# Redesigning an antibody against a DUF1254 domain protein

The target is a DUF1254 domain-containing protein from Novosphingobium arvoryzae, possibly a single domain of it. Its site spans a helix, neighboring strands and surrounding loops.

Target sequence: MNAGLKYALAFALAAGAGHVGTIVAAPFAIMHVVTGKMSQDRTAINRFVFGERVTQNSRNVVRPSPDLAYSSCVYDLSEGPLLVTAPPSPDNGYVSLSVFDARTDNTAVFDSSQFPQGIRFVLAREGQAVAGGDPVVRTSHDTGVILDRRLAPTAERFAAVDKARRMNSCAPL

Starting antibody Fv: VH: QVQLQESGPGLVAPSQSLSITCTVSGFSLTDYAVNWVRQPPGKGLEWLGMIWYDGDTNYNSALKSRLSISKDNSKSQVFLKMNSLHTDDTARYYCARLTPPPKGYWGQGTTVTVSS VL: DIVLTQSPASLSASVGETVTITCRASGNVFTGLAWYQQKQGKSPQLLVYYARNLADGVPSRFSGSGSGTQYSLKINSLQPDDFGSYYCQHQTYSSATFGGGTKLEIK

Structure prediction before any mutation:
């Protein structure tokens, strides 16, 4: 094999491996940074953190909707599955819970149109044993985030929604 | 460590007012609601009311006209006031952080006797 | 306003027996029901939250069940330390209520 061809092939393989490695690793790195911020530098794991009302100028990197109240639970399943609950909002207001895995993929969504009486499910790693009749969301990784979104377009609606969302739970089963 | 401790007058005359102070530690009153619960001797638990992180209050509807709950965030204190006392208000009074689960934190309670 | 009705009001049982305490709500509480234990002279302690989840440190011989308006607390293999009173409780963001209580006496 020609020496020049040998070096050209080795370079192409190395570039290809580096590109694939970056694509595979990037979502995990992004999720690690995002969950660090959402969990108050990892002091709030397996519990909800409640975002402030979106009425200040949007100086954050993420562009939140001013009509929504946001809450998050950065989760860690290494010690077992979690029970996740979100009670209804006042006046049957919109509620959704989205489950994001360690790769930033949205693996499940529950909302108040499906569950007007409140949202309740178990979050578990694949292979973890879960007893009971609750819906189960399974993930292939131990870490990720659950995002709670509630309709709260005015200050008055936000005040009522804010108290209801504080009844959310994200805790060991 | 999360702790709640009640301090009250012990003995109060009928028709007077009751004031009890709940002093909390290990958490901020700007983050959690605090509840008041009483238990008459030999009887069950009765929820009186609560105060939210922002100072909003909710009361037991049967007692609402006689109850007032307030707080001082900087002193980590929650106050219960009950007017127009009757002997039936004799009870052990608790303050408690009841939400969120899986933990509930209660004070040891303070006994208030309403008697002439 | 939700009213919680417990039964029985009192119960006697022997060590090793299984007992069941019930709580009926006047309206649907959507599994938002807790169980508390209170030993004589002590503050209440949380046993069960969200109808069936055990609080930290609670032995697995305790179990909660139910949905809608009908809920139960079951104590398997009754121990001497289980003597006391049991209360169901429901809380929303704007109200709370307790059941009337069940006094459990060990024979």
């Amino acid at each position: 094999m020609n020496a020049g061809l040998k070096y050209a092939l080795a370079f192409a393989l190395a570039a290809g491996a580096g590109h694939v490695g970056t694509i595979v690793a990037a979502p995990f790195a992004i999720m690690h940074v995002v969950t660090g911020k959402m969990s108050q530098d990892r002091t709030a794991i397996n519990r909800f953190v409640f975002g402030e009302r979106v009425t200040q100028n949007s100086r954050n990197v993420v562009r939140p909707s001013p009509d929504l109240a946001y809450s998050s639970c950065v989760y860690d399943l290494s010690e077992g599955p979690l029970l996740v609950t979100a009670p209804p909002s006042p006046d049957n207001g919109y509620v959704s819970l989205s489950v994001f895995d360690a790769r930033t993929d949205n693996t499940a969504v529950f909302d108040s149109s499906q569950f007007p009486q409140g949202i309740r499910f178990v979050l578990a790693r694949e292979g973890q044993a879960v007893a009971g009749g609750d819906p189960v969301v399974r993930t292939s990784h131990d870490t990720g985030v659950i995002l709670d979104r509630r309709l709260a377009p005015t200050a008055e609606r936000f005040a009522a929604v804010d108290k209801a969302r504080r009844m959310n739970s994200c805790a060991p089963l | 460590q999360v702790q709640l401790q009640e301090s009250g007058p012990g003995l109060v005359a009928p028709s007077q007012s009751l004031s009890i102070t709940c002093t909390v530690s290990g958490f901020s009153l700007t983050d959690y609601a605090v509840n008041w619960v009483r238990q008459p001797p030999g009887k069950g638990l009765e929820w009186l009311g609560m105060i939210w992180y922002d100072g909003d209050t909710n009361y037991n509807s049967a007692l609402k006209s006689r109850l007032s709950i307030s707080k001082d965030n900087s002193k980590s204190q929650v106050f219960l006031k009950m007017n127009s006392l009757h002997t039936d208000d004799t009870a052990r009074y608790y303050c408690a952080r009841l939400t969120p689960p899986p933990k509930g934190y209660w004070g040891q309670g303070t006994t208030v006797t309403v008697s002439s | 306003d939700i009213v919680l009705t417990q039964s029985p009001a009192s119960l006697s049982a022997s060590v090793g027996e299984t007992v069941t305490i019930t709580c009926r709500a006047s309206g649907n509480v959507f599994t938002g029901l807790a169980w508390y234990q209170q030993k004589q002279g002590k503050s209440p302690q949380l046993l069960v939250y969200y109808a069936r989840n055990l609080a930290d440190g609670v032995p697995s011989r305790f179990s909660g069940s139910g949905s809608g308006t009908q809920y139960s607390l079951k104590i398997n293999s009754l121990q001497p330390d289980d003597f006391g009173s049991y209360y169901c409780q429901h809380q929303t963001y704007s109200s709370a209520t307790f059941g009337g209580g069940t006094k459990l006496e060990i024979k």

All structures and binding effects here were computed, and none was measured. Numbering is sequential along each chain, and antibody residues are labeled heavy-chain or light-chain.

## The helix and the adjoining strands

Trial 1 combined heavy-chain Trp52Gly with light-chain Arg52Lys and Tyr93Phe. The tryptophan had rested against target Lys163 and Arg166, the arginine had formed a salt bridge with target Asp134, and the tyrosine had touched target Pro90, Lys163 and Ala164. The predicted outcome was a steep decline, with no reliable pose. Glycine removed a broad packing surface, a plausible but unisolated cause.

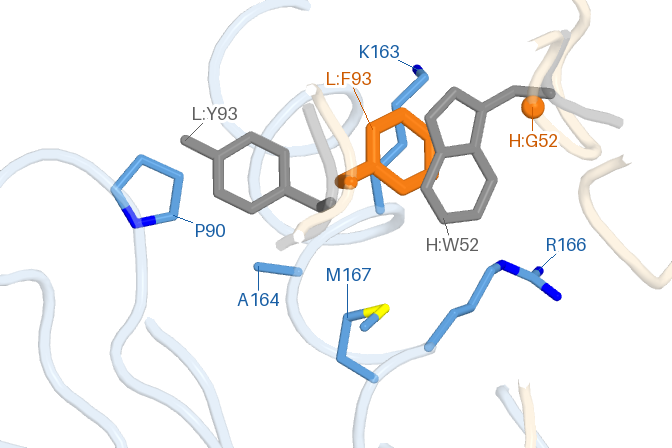
Light-chain Tyr93Phe and heavy-chain Trp52Gly near target Pro90, Lys163 and Arg166, with old side chains gray, new ones orange and target residues blue. Here and below, any dashes link polar atoms that lie close in one sampled model; the text follows the consensus of the predictions, so the two can differ.

Trial 2 made heavy-chain Pro102Arg and light-chain Phe30Asn and Asn53Val. The proline had grazed target Ala171, the phenylalanine had touched target Gln117, and the asparagine had contacted target Leu83 and hydrogen-bonded to Arg120. After these swaps, predicted affinity was higher, and this became the working design. Light-chain Asn30 added a hydrogen bond to the target's Gly118 backbone, while the valine offered Leu83 a nonpolar partner. Either may have helped. The new arginine only brushed target Arg47, but light-chain Arg52 gained contacts with target Ala131 and Leu173.

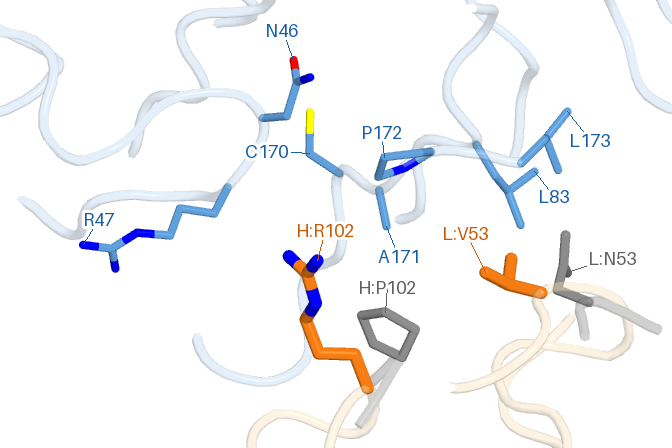
Light-chain Asn53Val and heavy-chain Pro102Arg near target Arg47, Leu83 and Ala171.

Trial 3 tried heavy-chain Tyr53Lys, removing a hydrogen bond to target Asp162, with light-chain Arg52Pro and Tyr93His, at the contacts with target Asp134 and Pro90. With these included, the binder was expected to fall far behind the working design, and its placement was uncertain. Proline could not form the salt bridge, and lysine may have been repelled by the helix's basic residues.

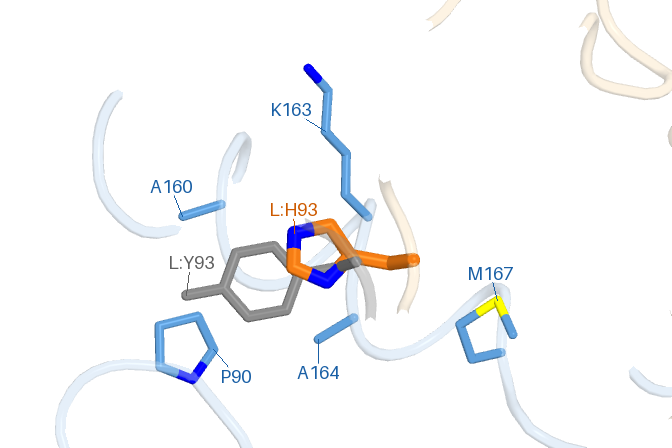
Light-chain Tyr93His near target Pro90, Lys163 and Ala164.

## Light-chain CDR-L2 and CDR-L3

Trial 4 made light-chain Tyr50Leu, Arg52Gln and Gln91Arg. The tyrosine had lain against target Thr85 and Ser169, the arginine had paired with target Asp134, and the glutamine had touched target Met167. Predicted binding was about unchanged, so the working design stayed. The pose, however, differed: the leucine met target Thr43, Ala44 and Arg47, the new arginine hydrogen-bonded to Thr43, and the glutamine found no lasting partner. The tie therefore said little about what the original pose tolerated.

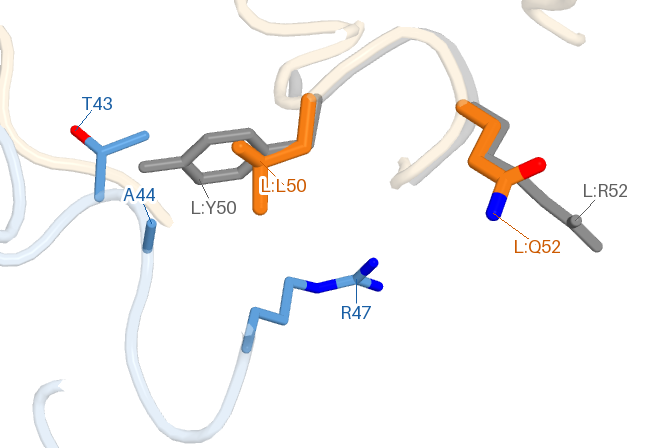
Light-chain Tyr50Leu and Arg52Gln near target Thr43, Ala44 and Arg47.

Trial 5 combined heavy-chain Arg102Ile, at the fringe near target Arg47, with light-chain Arg52Lys and Gln91Glu, whose old residues met target Asp134 and Met167. Afterward, modelled affinity was much lower, and no convincing complex emerged. Lysine kept the charge but lacked arginine's flat, multi-donor tip, and glutamate may have put a charge against nonpolar methionine.

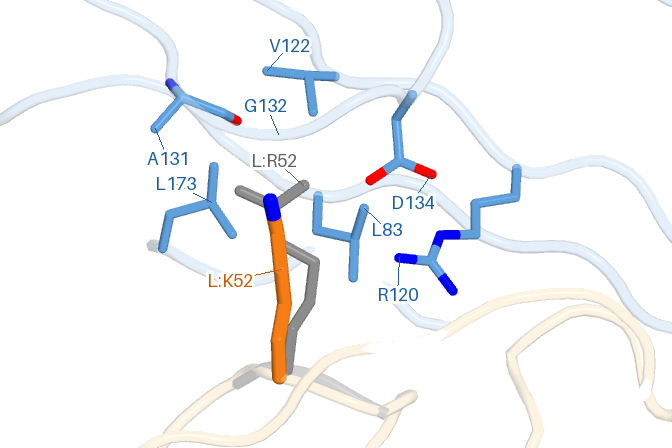
Light-chain Arg52Lys near target Ala131, Asp134 and Leu173.

## Around target Lys163 and Met167

Trial 6 made heavy-chain Trp52Tyr and Tyr53Arg, where the rings had covered target Lys163 and Arg166, plus light-chain Thr92Ile, where threonine had skimmed target Met167. Carrying these, the binder was predicted to trail the working design badly and had no settled position. The smaller ring, or a positive charge beside target Arg166, could have contributed.

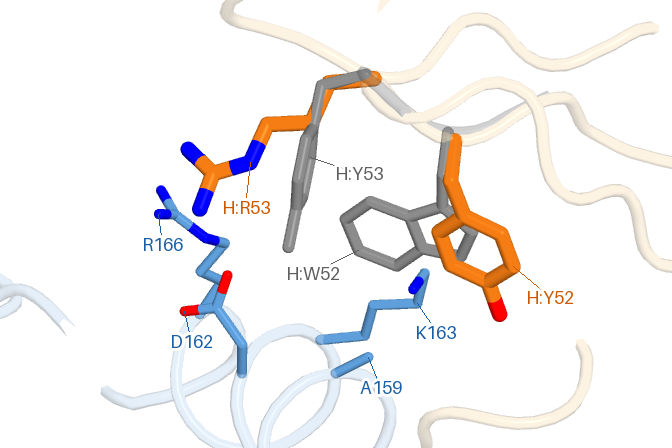
Heavy-chain Tyr53Arg and Trp52Tyr near target Asp162, Lys163 and Arg166.

Trial 7 introduced heavy-chain Pro101Trp and light-chain Asn30Thr and Tyr93Val. These positions had touched target Met167, the Gln117–Gly118 loop and the Pro90 patch, respectively. The computed result was a sharp drop in binding, without a dependable pose. Tryptophan may have crowded the methionine, while valine was probably too short to replace the ring.

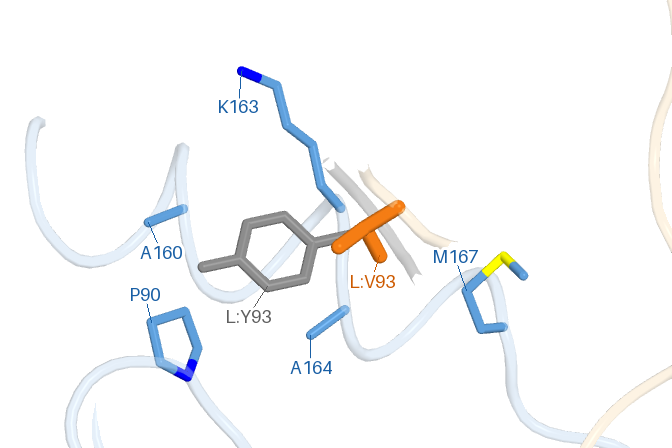
Light-chain Tyr93Val near target Pro90, Lys163 and Ala164.

Trial 8 combined heavy-chain Asp56Asn with light-chain Ala51Asn and Gln91Lys. The aspartate had formed a salt bridge with target Lys163, the alanine had grazed target Arg120, and the glutamine had met target Met167. After the swaps, predicted affinity was far lower and the docking unresolved. Asparagine preserved shape but not charge, so the forfeited salt bridge was one suspect.

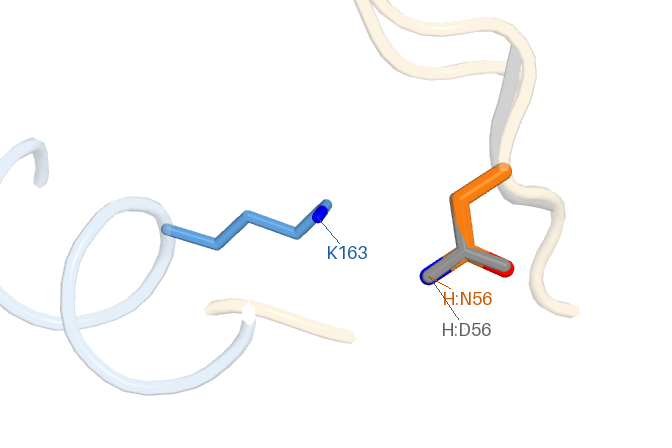
Heavy-chain Asp56Asn beside target Lys163.

Trial 9 made heavy-chain Asp54Gln, at another salt bridge to target Lys163, and light-chain Thr31Glu and Ala51Asp, both at positions touching target Arg120. With these aboard, the binder was expected to bind much worse than the working design, and no trustworthy pose formed. Adding acids near the arginine evidently did not rescue this combination, perhaps because the larger side chains lacked room.

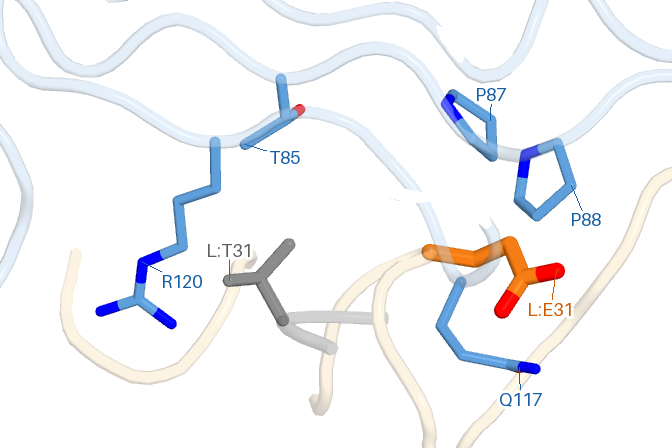
Light-chain Thr31Glu near target Thr85, Pro87 and Arg120.

## The strand at target Arg120 and its surroundings

Trial 10 paired heavy-chain Thr99Ile, where threonine had touched target Met167, with light-chain Asn30Leu, where asparagine had contacted target Gln117 and Gly118. The predicted outcome was an improvement, and both swaps entered the working design. Isoleucine kept the methionine contact, probably with a better nonpolar match. Leucine gave up the Gly118 hydrogen bond but lay against target Arg120, with a backbone hydrogen bond there. Their separate contributions remained unknown.

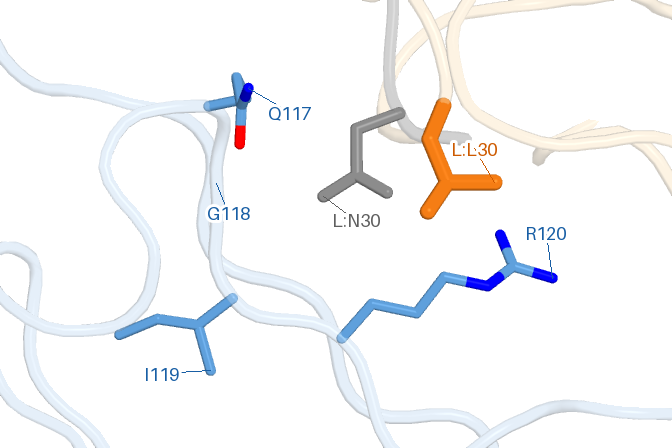
Light-chain Asn30Leu near target Gln117, Gly118 and Arg120.

Trial 11 made light-chain Tyr50Thr and Arg52Tyr. The old tyrosine had contacted target Arg120 and Ser169, and the arginine had bonded to target Asp134 and the Ala131 backbone. Following these swaps, computed affinity was much lower. Threonine touched only target Leu83, and the new tyrosine leaned on target Leu83, Arg120 and Leu173. Packing alone apparently could not replace the polar bonds.

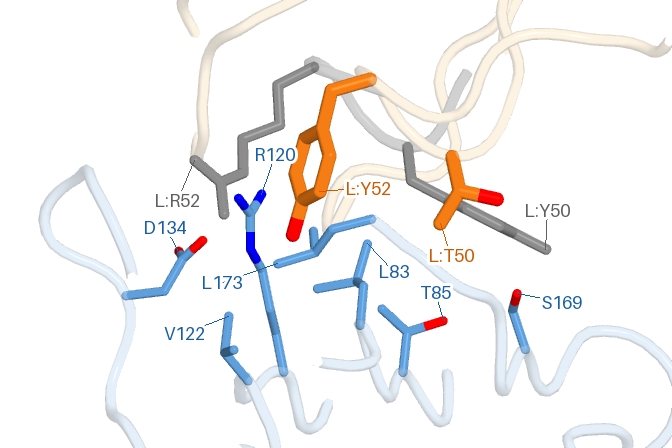
Light-chain Arg52Tyr and Tyr50Thr near target Leu83, Arg120 and Asp134.

Trial 12 combined heavy-chain Tyr53Phe and Arg102His. The tyrosine had hydrogen-bonded to target Asp162, while the arginine had no persistent partner. With both included, the binder was predicted to lag far behind the working design, its pose in doubt. The missing hydroxyl was the more obvious suspect, although the histidine could not be excluded.

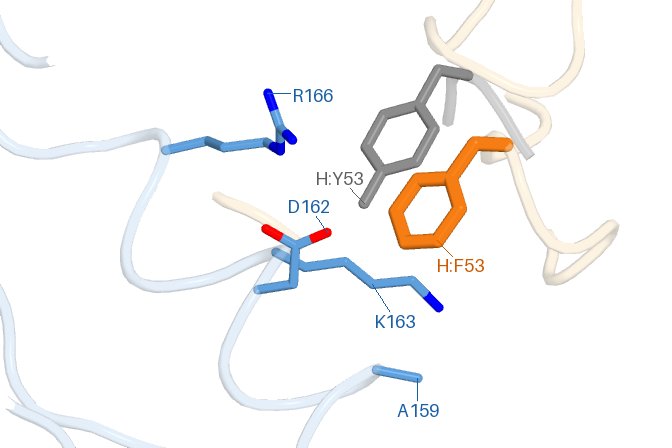
Heavy-chain Tyr53Phe near target Asp162, Lys163 and Arg166.

Trial 13 made heavy-chain Asp56Asn and light-chain Tyr50Lys and Arg52Ser, replacing partners of target Lys163, Ser169 and Asp134, respectively. The modelled outcome was a large decline, with no clear binding position. Salt bridges from both chains became impossible, and the lysine may have been repelled by target Arg120.

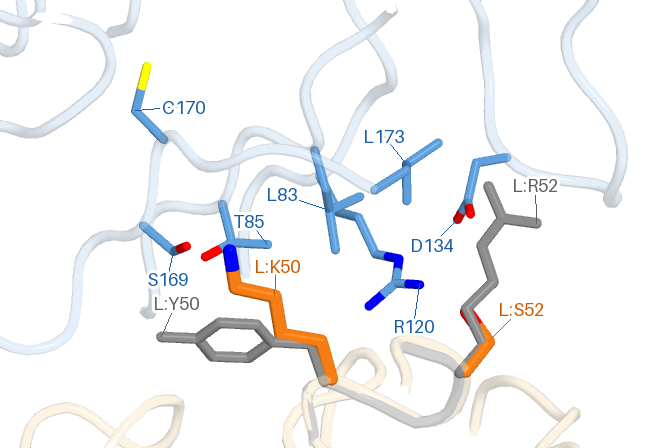
Light-chain Tyr50Lys and Arg52Ser near target Arg120, Asp134 and Ser169.

Trial 14 made light-chain Thr31Gly, Tyr49Phe and Tyr50Asp. The threonine had touched target Pro87, the first tyrosine had no stable contact, and the second had met target Arg120 and Ser169. After these swaps, predicted affinity was higher, and the working design took all three. Glycine made a backbone hydrogen bond with Arg120 as light-chain Leu30 lost its own, and phenylalanine settled against target Ala171. Aspartate kept the backbone bond to Arg120 and hydrogen-bonded to Ser169, while heavy-chain Arg102 reached the target's Asn46 backbone. Smaller side chains may have let the loops sit closer, with the acid suiting the nearby arginine.

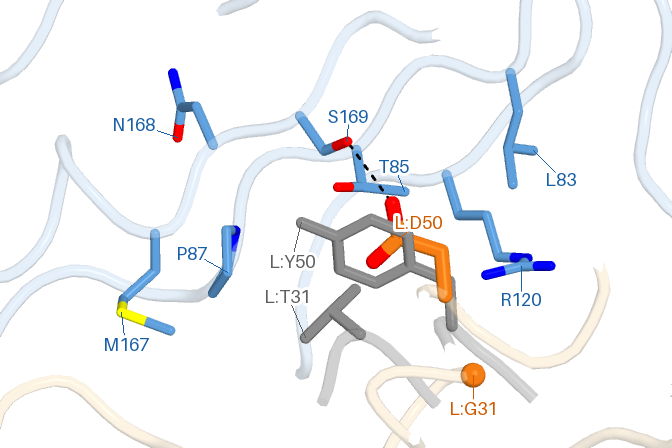
Light-chain Tyr50Asp and Thr31Gly near target Pro87, Arg120 and Ser169.

Trial 15 combined heavy-chain Trp52Gln with light-chain Asp50Tyr and Tyr93Phe. The old residues had contacted target Lys163 and Arg166, Arg120 and Ser169, and the Pro90 patch, respectively. With these included, the binder was expected to fall well short of the working design. Phenylalanine preserved its contacts, and tyrosine traded the Ser169 hydrogen bond for one to the target's Met167 backbone. Glutamine and neighboring heavy-chain Tyr53 no longer covered Arg166, suggesting a looser hold on the helix.

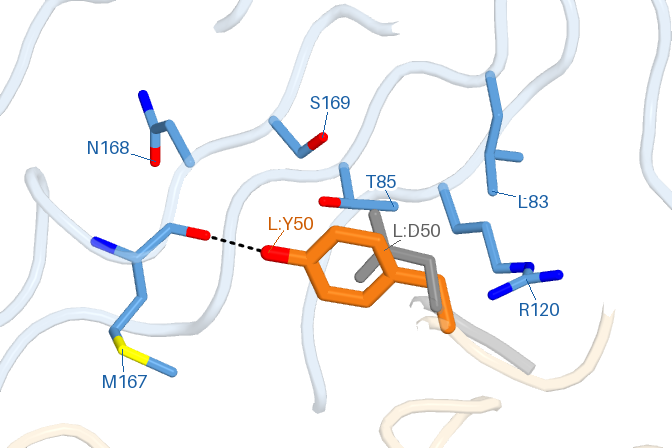
Light-chain Asp50Tyr near target Arg120, Met167 and Ser169.

## What this target wants

The best design came from trial 14, with a confidently modelled interface and predicted binding far better than the start. It carried heavy-chain Thr99Ile and Pro102Arg, and light-chain Phe30Leu, Thr31Gly, Tyr49Phe, Tyr50Asp and Asn53Val.

Final sequence: VH: QVQLQESGPGLVAPSQSLSITCTVSGFSLTDYAVNWVRQPPGKGLEWLGMIWYDGDTNYNSALKSRLSISKDNSKSQVFLKMNSLHTDDTARYYCARLIPPRKGYWGQGTTVTVSS VL: DIVLTQSPASLSASVGETVTITCRASGNVLGGLAWYQQKQGKSPQLLVFDARVLADGVPSRFSGSGSGTQYSLKINSLQPDDFGSYYCQHQTYSSATFGGGTKLEIK

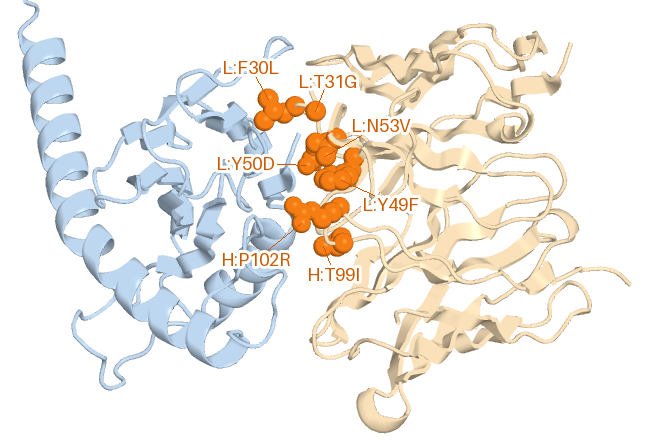
The final complex, with the target pale blue, the binder pale orange and side chains differing from the start as orange spheres.

Swaps always came in groups, so individual preferences remain inferences. At the helix, the predictions favored heavy-chain Trp52 and Tyr53 over target Lys163 and Arg166, a hydroxyl for target Asp162, and heavy-chain Asp54 and Asp56 as acidic partners for Lys163. They also favored nonpolar heavy-chain Ile99 against target Met167 and a ring at light-chain 93 by target Pro90.

Along the strands, they favored light-chain Leu30, Gly31 and Asp50 around target Arg120, nonpolar light-chain Phe49 and Val53 against target Ala171 and Leu83, and light-chain Arg52 reaching target Asp134. They argued against shrinking the helix-facing rings, neutralizing the salt bridges, or placing positive charge at heavy-chain 53 or light-chain 50.